# Shaping a nanobody against a sigma-24 subunit

How can a binder cover nonpolar side chains without stranding the polar groups beside them? That was the problem posed by a helical surface of the RNA polymerase sigma-24 subunit (ECF subfamily) from Natranaerobiales. Its aromatic and aliphatic residues lay among amides and charges, which need new partners when they lose water.

Target sequence: MIAAKGVQTKLTTEIQVQKAVKGDEDSFVNLIQSRKEKMYRIAFSYVKNKEDALDVVQEVTYKVYISIDKLKQPEYFDTWLVKITINTAVNYIKSNNKYVYMEANKEVRDSRYNKDEIVEMMDLNNALDNLEQKNKEIIILKSFEDLKFKEISEILGYPLNTVKTNFYRGLKKIKDNLEGGYNSEG

Starting nanobody (VHH, 122 residues): QVQLQESGGGLVQAGGSLRLSCAASGTKSRFFAMGWYRQAPGKEREFVATINLLGNTYYADSVKGRFTISRDNAKNTVYLQMNSLKPEDTAVYYCAVGRGARYRGEEDYDYWGQGTQVTVSS

Co-folded model of the target and the binder:
Amino acid sequence: MIAAKGVQTKLTTEIQVQKAVKGDEDSFVNLIQSRKEKMYRIAFSYVKNKEDALDVVQEVTYKVYISIDKLKQPEYFDTWLVKITINTAVNYIKSNNKYVYMEANKEVRDSRYNKDEIVEMMDLNNALDNLEQKNKEIIILKSFEDLKFKEISEILGYPLNTVKTNFYRGLKKIKDNLEGGYNSEG
Amino acid sequence: QVQLQESGGGLVQAGGSLRLSCAASGTKSRFFAMGWYRQAPGKEREFVATINLLGNTYYADSVKGRFTISRDNAKNTVYLQMNSLKPEDTAVYYCAVGRGARYRGEEDYDYWGQGTQVTVSS
């Protein structure tokens, strides 16, 4: 089952998007269900709370459902979905006056991850947590969805050069933390 | 204008099962979220389960594995299959529908039923 879906990723995604734009509900459901975890991770990076991130994912699903017929080019679906997810998360924070930046990493460590994945996620999360929030957001958006710097600039409201600078600075800090740690760690 | 009618409540012995249903009338629009809340005597109303148009489901930890929510979009109806019932499941069960953007936030559900009593005897 899983292997069959992986083989279908490139061609069937565009076909599913074309069908979903025309109102095919099964295609729409498959598109969203296969991307729920990505939507959750992006949302969580903004709201820092499991329950709030699930609320954002639900609202994003609703917004995409009512607006997917406006998508003109199927190859942009994933970028468009990320854009809606980010905008929804940002608006969620604004409308709810969420002042508490919680240590939500503890909630992400729940039982949804197997133990091998938990170890690898802890190393990456530690490196990401050493970054300023701005750098972390930019790296997640660029690395997870391969958004263009211009799109990230428009979404986050930072100047284009700032996005580029913080991306490469953040990558260097992650690389240094992962490679240089053996001198400090022993 | 929109009216919700719950049904399927009643008295059942512990370990038994019940199936609740809630039909929405007064609109042809489908609700993005349809769900169930419950209120036991002397307690605050609490979230039980919700389902969206895509079939994504969310459950309170206390009912996970025992309750199953489903919906029939053509009939604007939501169902709650309640298995392995316990005395602590005794409550008035309320149907709730709406946008449900915050799946556990009562304020995101625009319409509420009048409730149906579920009583689980030991």

Numbering is sequential along each chain and follows no antibody scheme. At the start, the binder's CDR1 reached target E25 and Y62, CDR2 covered target F28, V29 and I32, and CDR3 faced target E51, D55 and E59. Substitutions always refer to the binder. All structures and binding outcomes were computed predictions, and none was measured.

## Candidate 1: A101P

A101 in CDR3 rested against target E59. Following A101P, predicted affinity decreased relative to the starting design, which was kept. No reliable pose emerged; proline restricts the backbone and may not have suited the loop in this setting.

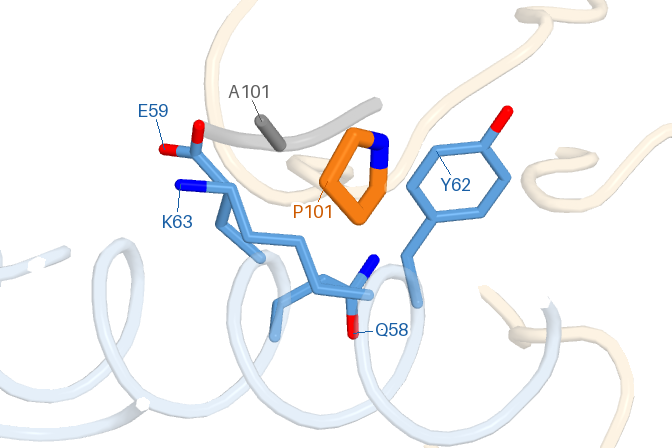
A101P laid onto the earlier pose, with the old side chain gray, the new one orange, and target Q58, E59, Y62 and K63 blue. The close-ups each come from a single predicted structure, whose polar contacts are dashed; the text goes by what most predictions agree on, which may be fewer bonds.

## Candidate 2: F32L+L53F+L54T+Y103D

Binder F32 in CDR1 lay against target Q58, T61 and Y62. In CDR2, L53 met target Y65, and L54 covered target F28, V29, I32 and T61. Y103 in CDR3 contacted target L54 and D55.

The set was predicted to underperform the starting design and could not be placed with confidence. Lost nonpolar surface or an acid near target D55 may have contributed.

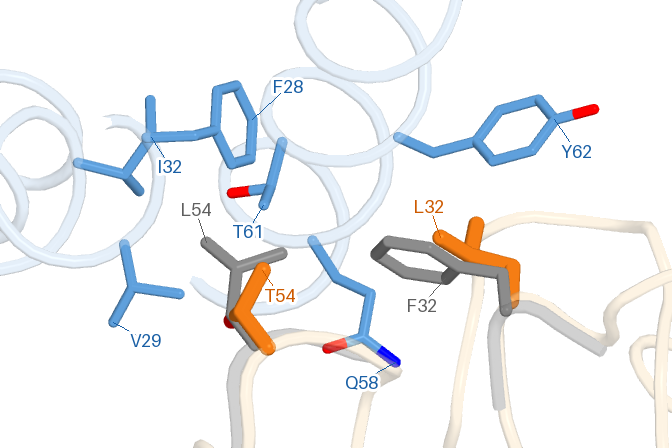
L54T and F32L laid onto the earlier pose, with target F28, V29, I32, Q58, T61 and Y62.

## Candidate 3: A33N+L53W+R102Y+Y103K

A33 in CDR1 grazed target Q58, while binder L53 met target Y65. In CDR3, R102 lay against target D55 and Y92 and hydrogen-bonded to target N96, and the Y103 backbone bonded to target D55.

The modelled interaction suffered, and the starting design stayed. Without a dependable pose, the contacts offered no explanation.

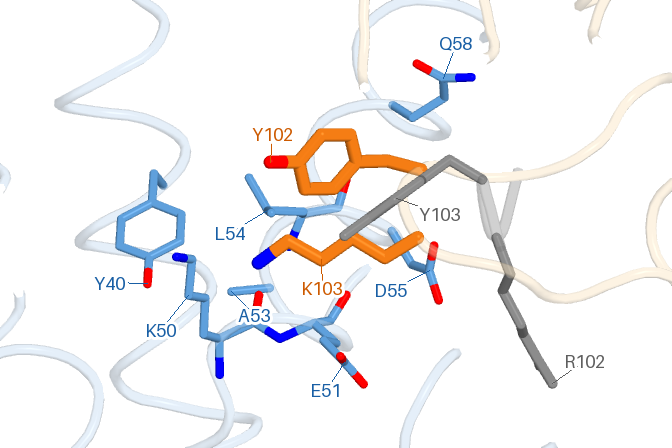
R102Y and Y103K laid onto the earlier pose, near target E51, L54, D55 and Q58.

## Candidate 4: Y58R

Y58 in CDR2 only brushed target L54 and Q58. Given Y58R, predicted binding dropped below that of the starting design. The binder's placement became uncertain, so the ring may have mattered in a way its light contacts concealed, perhaps by supporting the loop.

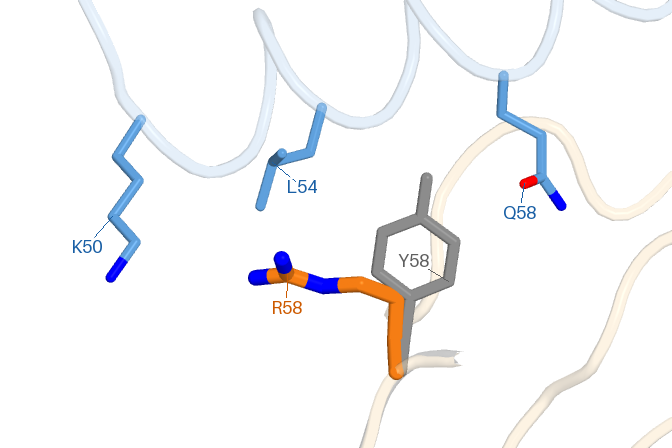
Y58R laid onto the earlier pose, beside target K50, L54 and Q58.

## Candidate 5: N52A

N52 in CDR2 formed a hydrogen bond with target Q58. The N52A variant was predicted to associate far more readily than the starting design and became the best design so far.

Alanine hardly reached target Q58, but the pose shifted, and the backbones of binder F32 and L53 now hydrogen-bonded to that glutamine. Binder R30 moved its salt bridge from target E25 to D26, binder L53 left target Y65, and binder L54 left target F28. The smaller side chain probably let the loops settle around target Q58, showing why an existing hydrogen bond can be worth giving up.

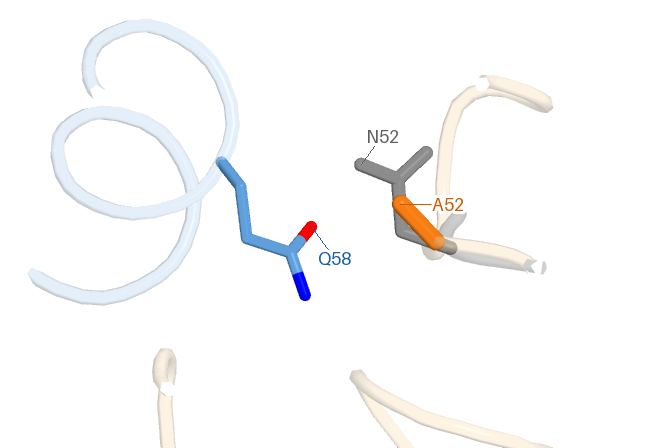
N52A beside target Q58, with the old binder laid onto the new pose.

## Candidate 6: R30K

R30 in CDR1 formed a salt bridge with target D26 and held target E25 through packing and a backbone hydrogen bond. R30K brought a large predicted impairment relative to the N52A design.

Lysine kept only the packing against target E25, and the backbone bond from binder L53 to target Q58 also disappeared. Charge alone seemed insufficient, perhaps because arginine reaches farther and offers more hydrogen-bond donors.

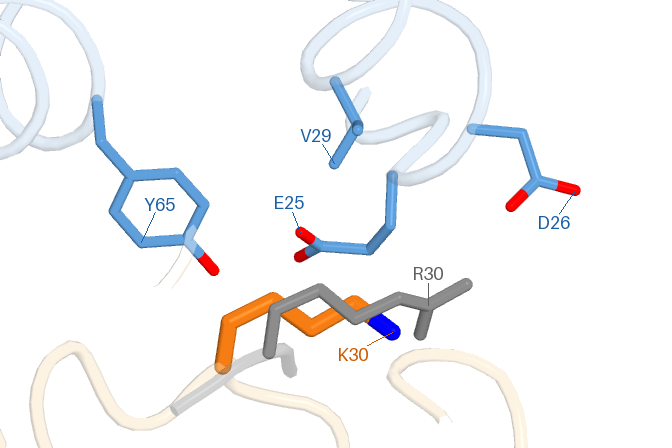
R30K with target E25, D26, V29 and Y65.

## Candidate 7: R30L+F32H+L53F+A101L

Binder R30 paired with target D26, while binder F32, L53 and A101, one from each CDR, all made backbone hydrogen bonds to target Q58. Following these substitutions, predicted affinity decreased sharply against the best design so far. No trustworthy pose remained. Removing the charge or crowding target Q58 could each have been costly.

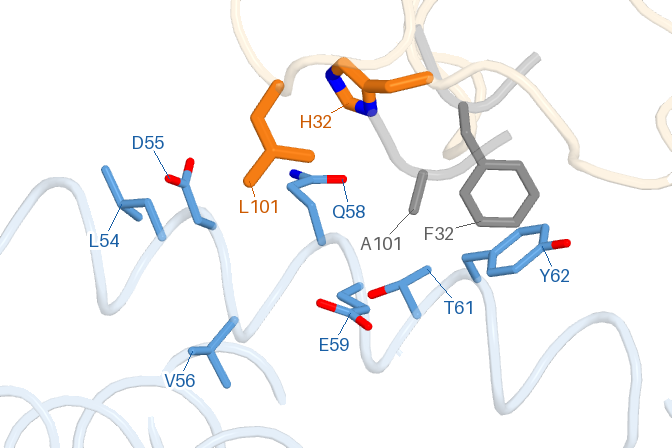
F32H and A101L near target D55, Q58, E59, T61 and Y62.

## Candidate 8: R99F

R99 in CDR3 made only marginal contact with target Y62. R99F was predicted to underperform the best design so far.

Phenylalanine was equally peripheral. Binder R104 gained packing against target E51, but binder L53 and A101 lost their backbone bonds to target Q58, suggesting an indirect effect on how the loops sat.

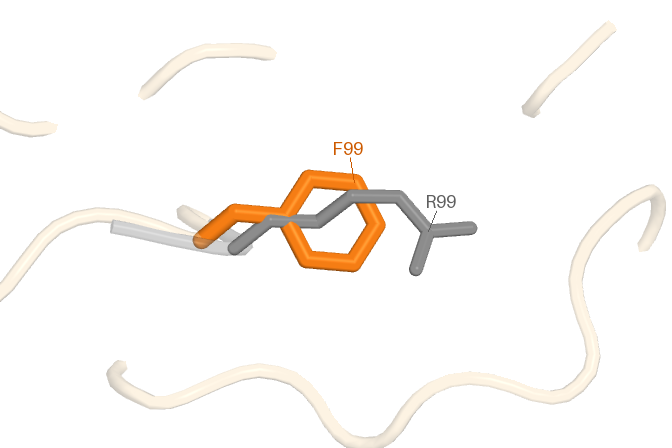
R99F, with no target residue close enough to be drawn.

## Candidate 9: S29F+A33N+A52G+Y103R

S29 in CDR1 skimmed target E25 and Y65, and binder A33 and A52 skimmed target Q58. Binder Y103 hydrogen-bonded to target D55 and leaned on target Q58.

The modelled interaction suffered greatly compared with the N52A design, and no clear pose formed. Tyrosine had the most contact to lose, but its share of the effect was not isolated.

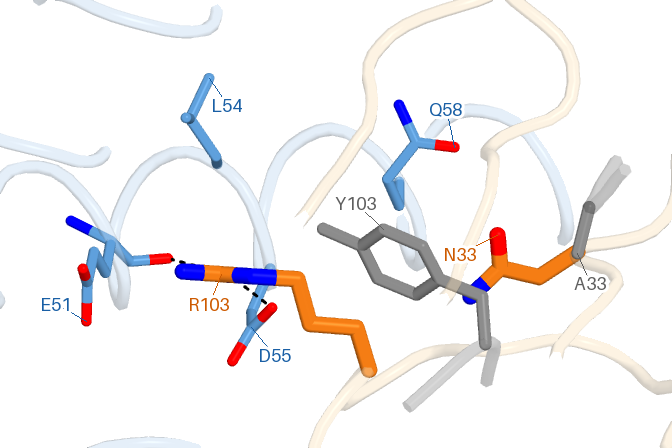
Y103R and A33N with target E51, L54, D55 and Q58.

## Candidate 10: A52L

A52 in CDR2 scarcely met target Q58. Given A52L, predicted binding dropped far below the best design so far, and the binder could not be reliably positioned. Alanine had now outperformed both asparagine and leucine, suggesting limited room here whatever the polarity.

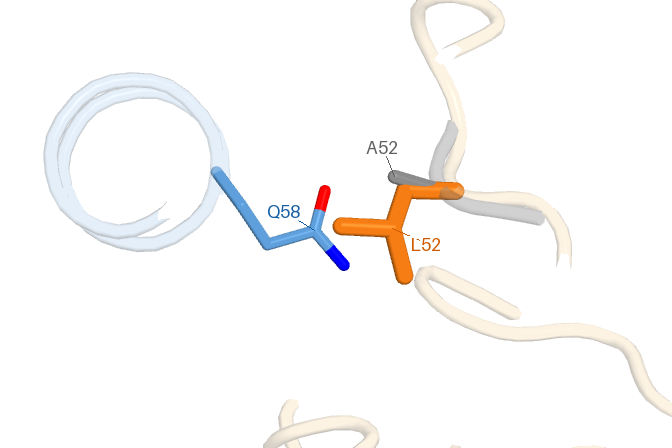
A52L laid onto the earlier pose, beside target Q58.

## Candidate 11: R104P

R104 in CDR3 formed a salt bridge with target D55. The R104P variant was predicted to associate far less readily than the best design so far, and its pose was unresolved. Proline both removed the charge and constrained the backbone, and either could have caused the loss.

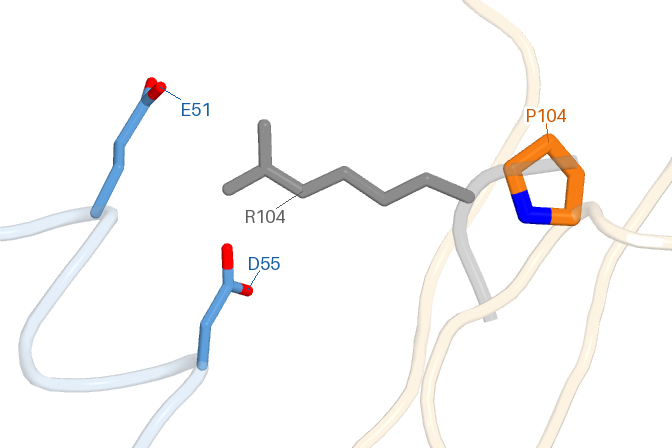
R104P with target E51 and D55.

## Candidate 12: L54Y

Binder L54 in CDR2 nestled against target I32, Q33 and K36, with a backbone hydrogen bond to that lysine. L54Y severely impaired predicted binding relative to the N52A design. No convincing pose was found; the long, rigid ring may have fitted poorly where a branched side chain had sat.

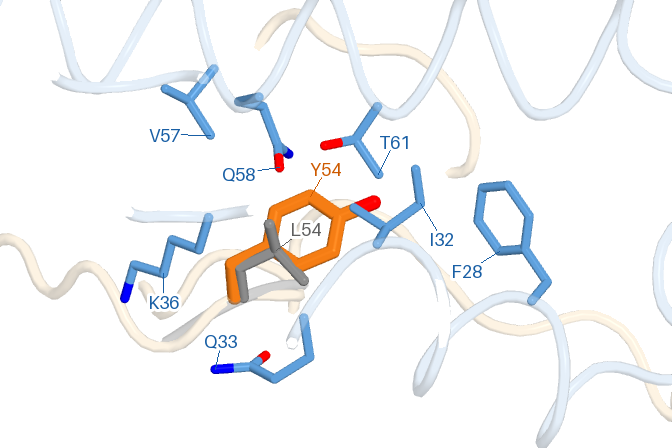
L54Y laid onto the earlier pose, near target F28, I32, Q33, K36 and T61.

## Candidate 13: Y58K+G100F+A101L+Y103D

Binder Y58 lightly touched target E51, as G100 in CDR3 did target Q58 and Y62. Binder A101 contacted target Q58, E59 and Y62, and binder Y103 hydrogen-bonded to target D55.

Predicted affinity decreased steeply against the best design so far, leaving no credible pose. Added bulk in CDR3 and repulsion from target D55 were both plausible causes.

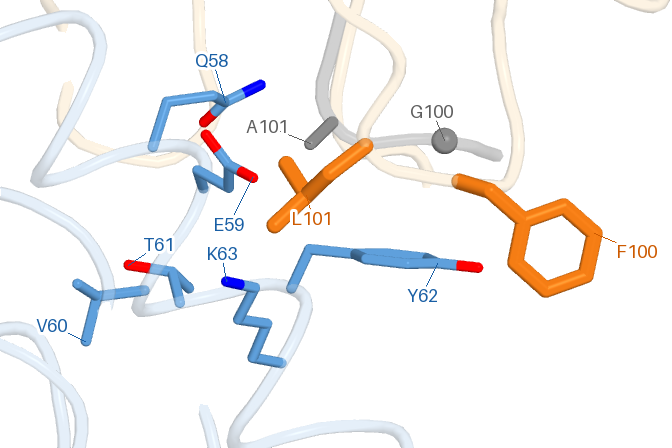
A101L and G100F laid onto the earlier pose, near target Q58, E59, T61 and Y62.

## Candidate 14: L54N

This substitution placed an amide where binder L54 met target I32, Q33 and K36. It was predicted to underperform the best design so far by a wide margin, with no secure placement. Asparagine is close to leucine in size, so this result and L54Y together suggested a need for both nonpolar character and a suitable shape.

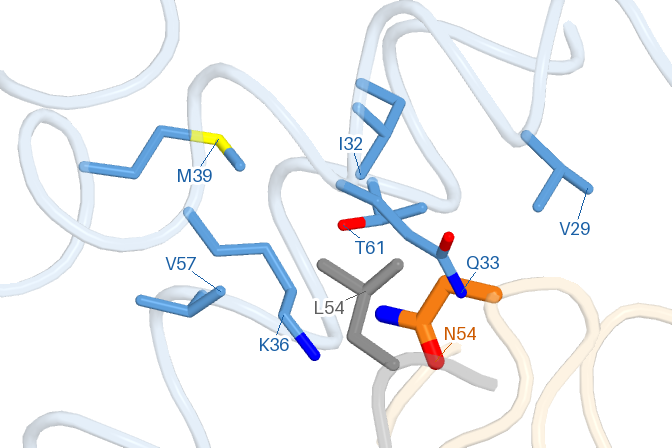
L54N among target V29, I32, Q33, K36 and M39.

## Candidate 15: F32L+A52V+R99K+G100D

Binder F32 lay against target T61, Y62 and Y65. Binder A52 grazed target Q58, binder R99 grazed target Y62, and binder G100 grazed both.

The modelled interaction suffered heavily relative to the N52A design, and the pose was indeterminate. Possible causes included the lost ring, crowding at position 52 and a new acid facing an acidic helix.

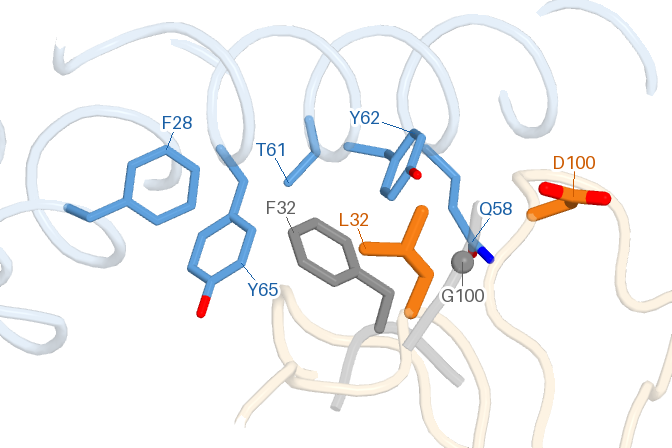
F32L and G100D with target F28, Q58, T61, Y62 and Y65.

## Candidate 16: F31I+N56D+A101P+R102G

F31 in CDR1 and R102 in CDR3 had no persistent target contact. N56 in CDR2 rested on target L54, and binder A101 lay against target E59 and Y62 with a backbone bond to target Q58. Given these substitutions, predicted binding rose, and the variant, still carrying N52A, became the best design so far.

Binder D56 kept its packing and added a salt bridge to target K36. Binder P101 kept alanine's contacts and added packing against target Q58, while binder I31 and G102 remained unengaged. Binder R30 returned its salt bridge from target D26 to E25 and gained packing and a backbone bond with target Y65.

The new charge pair and a stiffer CDR3 may have helped, but no substitution could be credited alone. A101P had been unfavorable in the starting design, so either its setting mattered or its companions outweighed its cost.

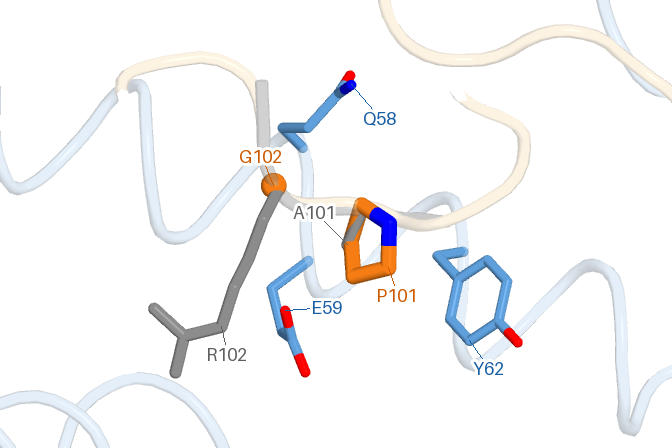
A101P and R102G with target Q58, E59 and Y62.

## Candidate 17: R99F

In the updated binder, R99 still only brushed target Y62. R99F had essentially no net effect on predicted binding, and candidate 16 was kept. Phenylalanine made the same faint contact, and this time no backbone bonds to target Q58 were lost, which may explain the difference from candidate 8.

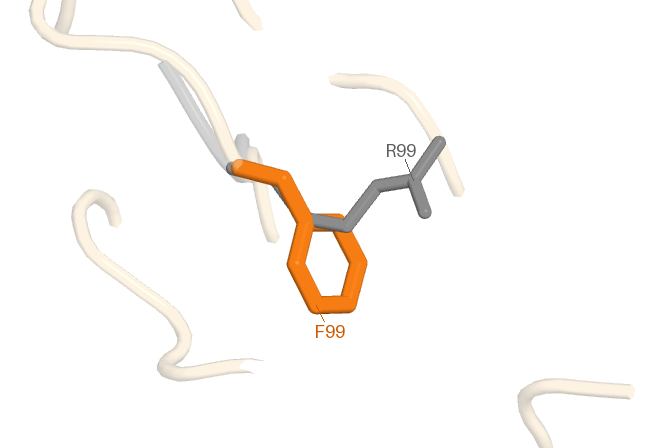
R99F, with no target residue near enough to appear.

## Candidate 18: K28T+F32V+P101I+Y103R

K28 in CDR1 skirted target E25 and Y65. Binder F32 and P101 both bonded to target Q58 through the backbone and lay against target Y62, while binder Y103 engaged target D55 and Q58.

A large predicted impairment followed, relative to candidate 16. No pose was reliable enough to interpret, though replacing three well-engaged residues together probably disturbed the central packing.

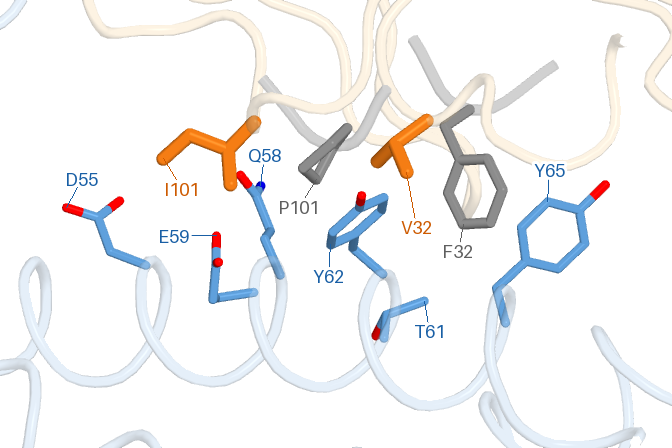
F32V and P101I with target D55, Q58, E59, T61, Y62 and Y65.

## What this target wants from a binder

The best design overall was candidate 16, carrying F31I+N52A+N56D+A101P+R102G. It was predicted to bind far better than the start, with moderate confidence in its modelled interface.

Final sequence: QVQLQESGGGLVQAGGSLRLSCAASGTKSRIFAMGWYRQAPGKEREFVATIALLGDTYYADSVKGRFTISRDNAKNTVYLQMNSLKPEDTAVYYCAVGRGPGYRGEEDYDYWGQGTQVTVSS

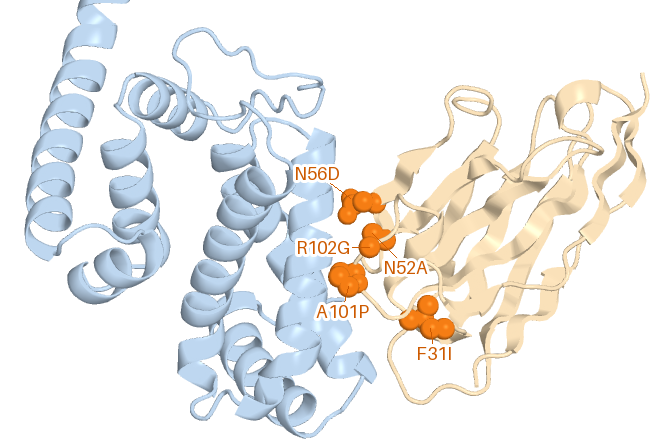
The whole final complex, with the target pale blue, the binder pale orange, and side chains that differ from the start as orange spheres.

The predictions favored a binder that surrounded target Q58 with backbone hydrogen bonds from positions 32, 53 and 101, with a small alanine at 52 apparently making room. Around this center, they favored binder L54 against target I32, Q33 and K36. They also retained aromatic rings at binder 32, against target T61, Y62 and Y65, and at binder 103, against target D55 and Q58, although those rings were only ever replaced alongside other residues.

Complementary charges completed the favored interface: binder R30 with target E25, binder D56 with target K36, and binder R104 with target E51 and D55. Binder D56 and P101 were supported only as part of a combination.

The predictions argued against lysine at binder position 30, side chains larger than alanine at 52, tyrosine or asparagine at 54, arginine at 58 and proline at 104. Overall, they favored a close backbone approach to the central glutamine, flanked by fitted nonpolar side chains and matched charges.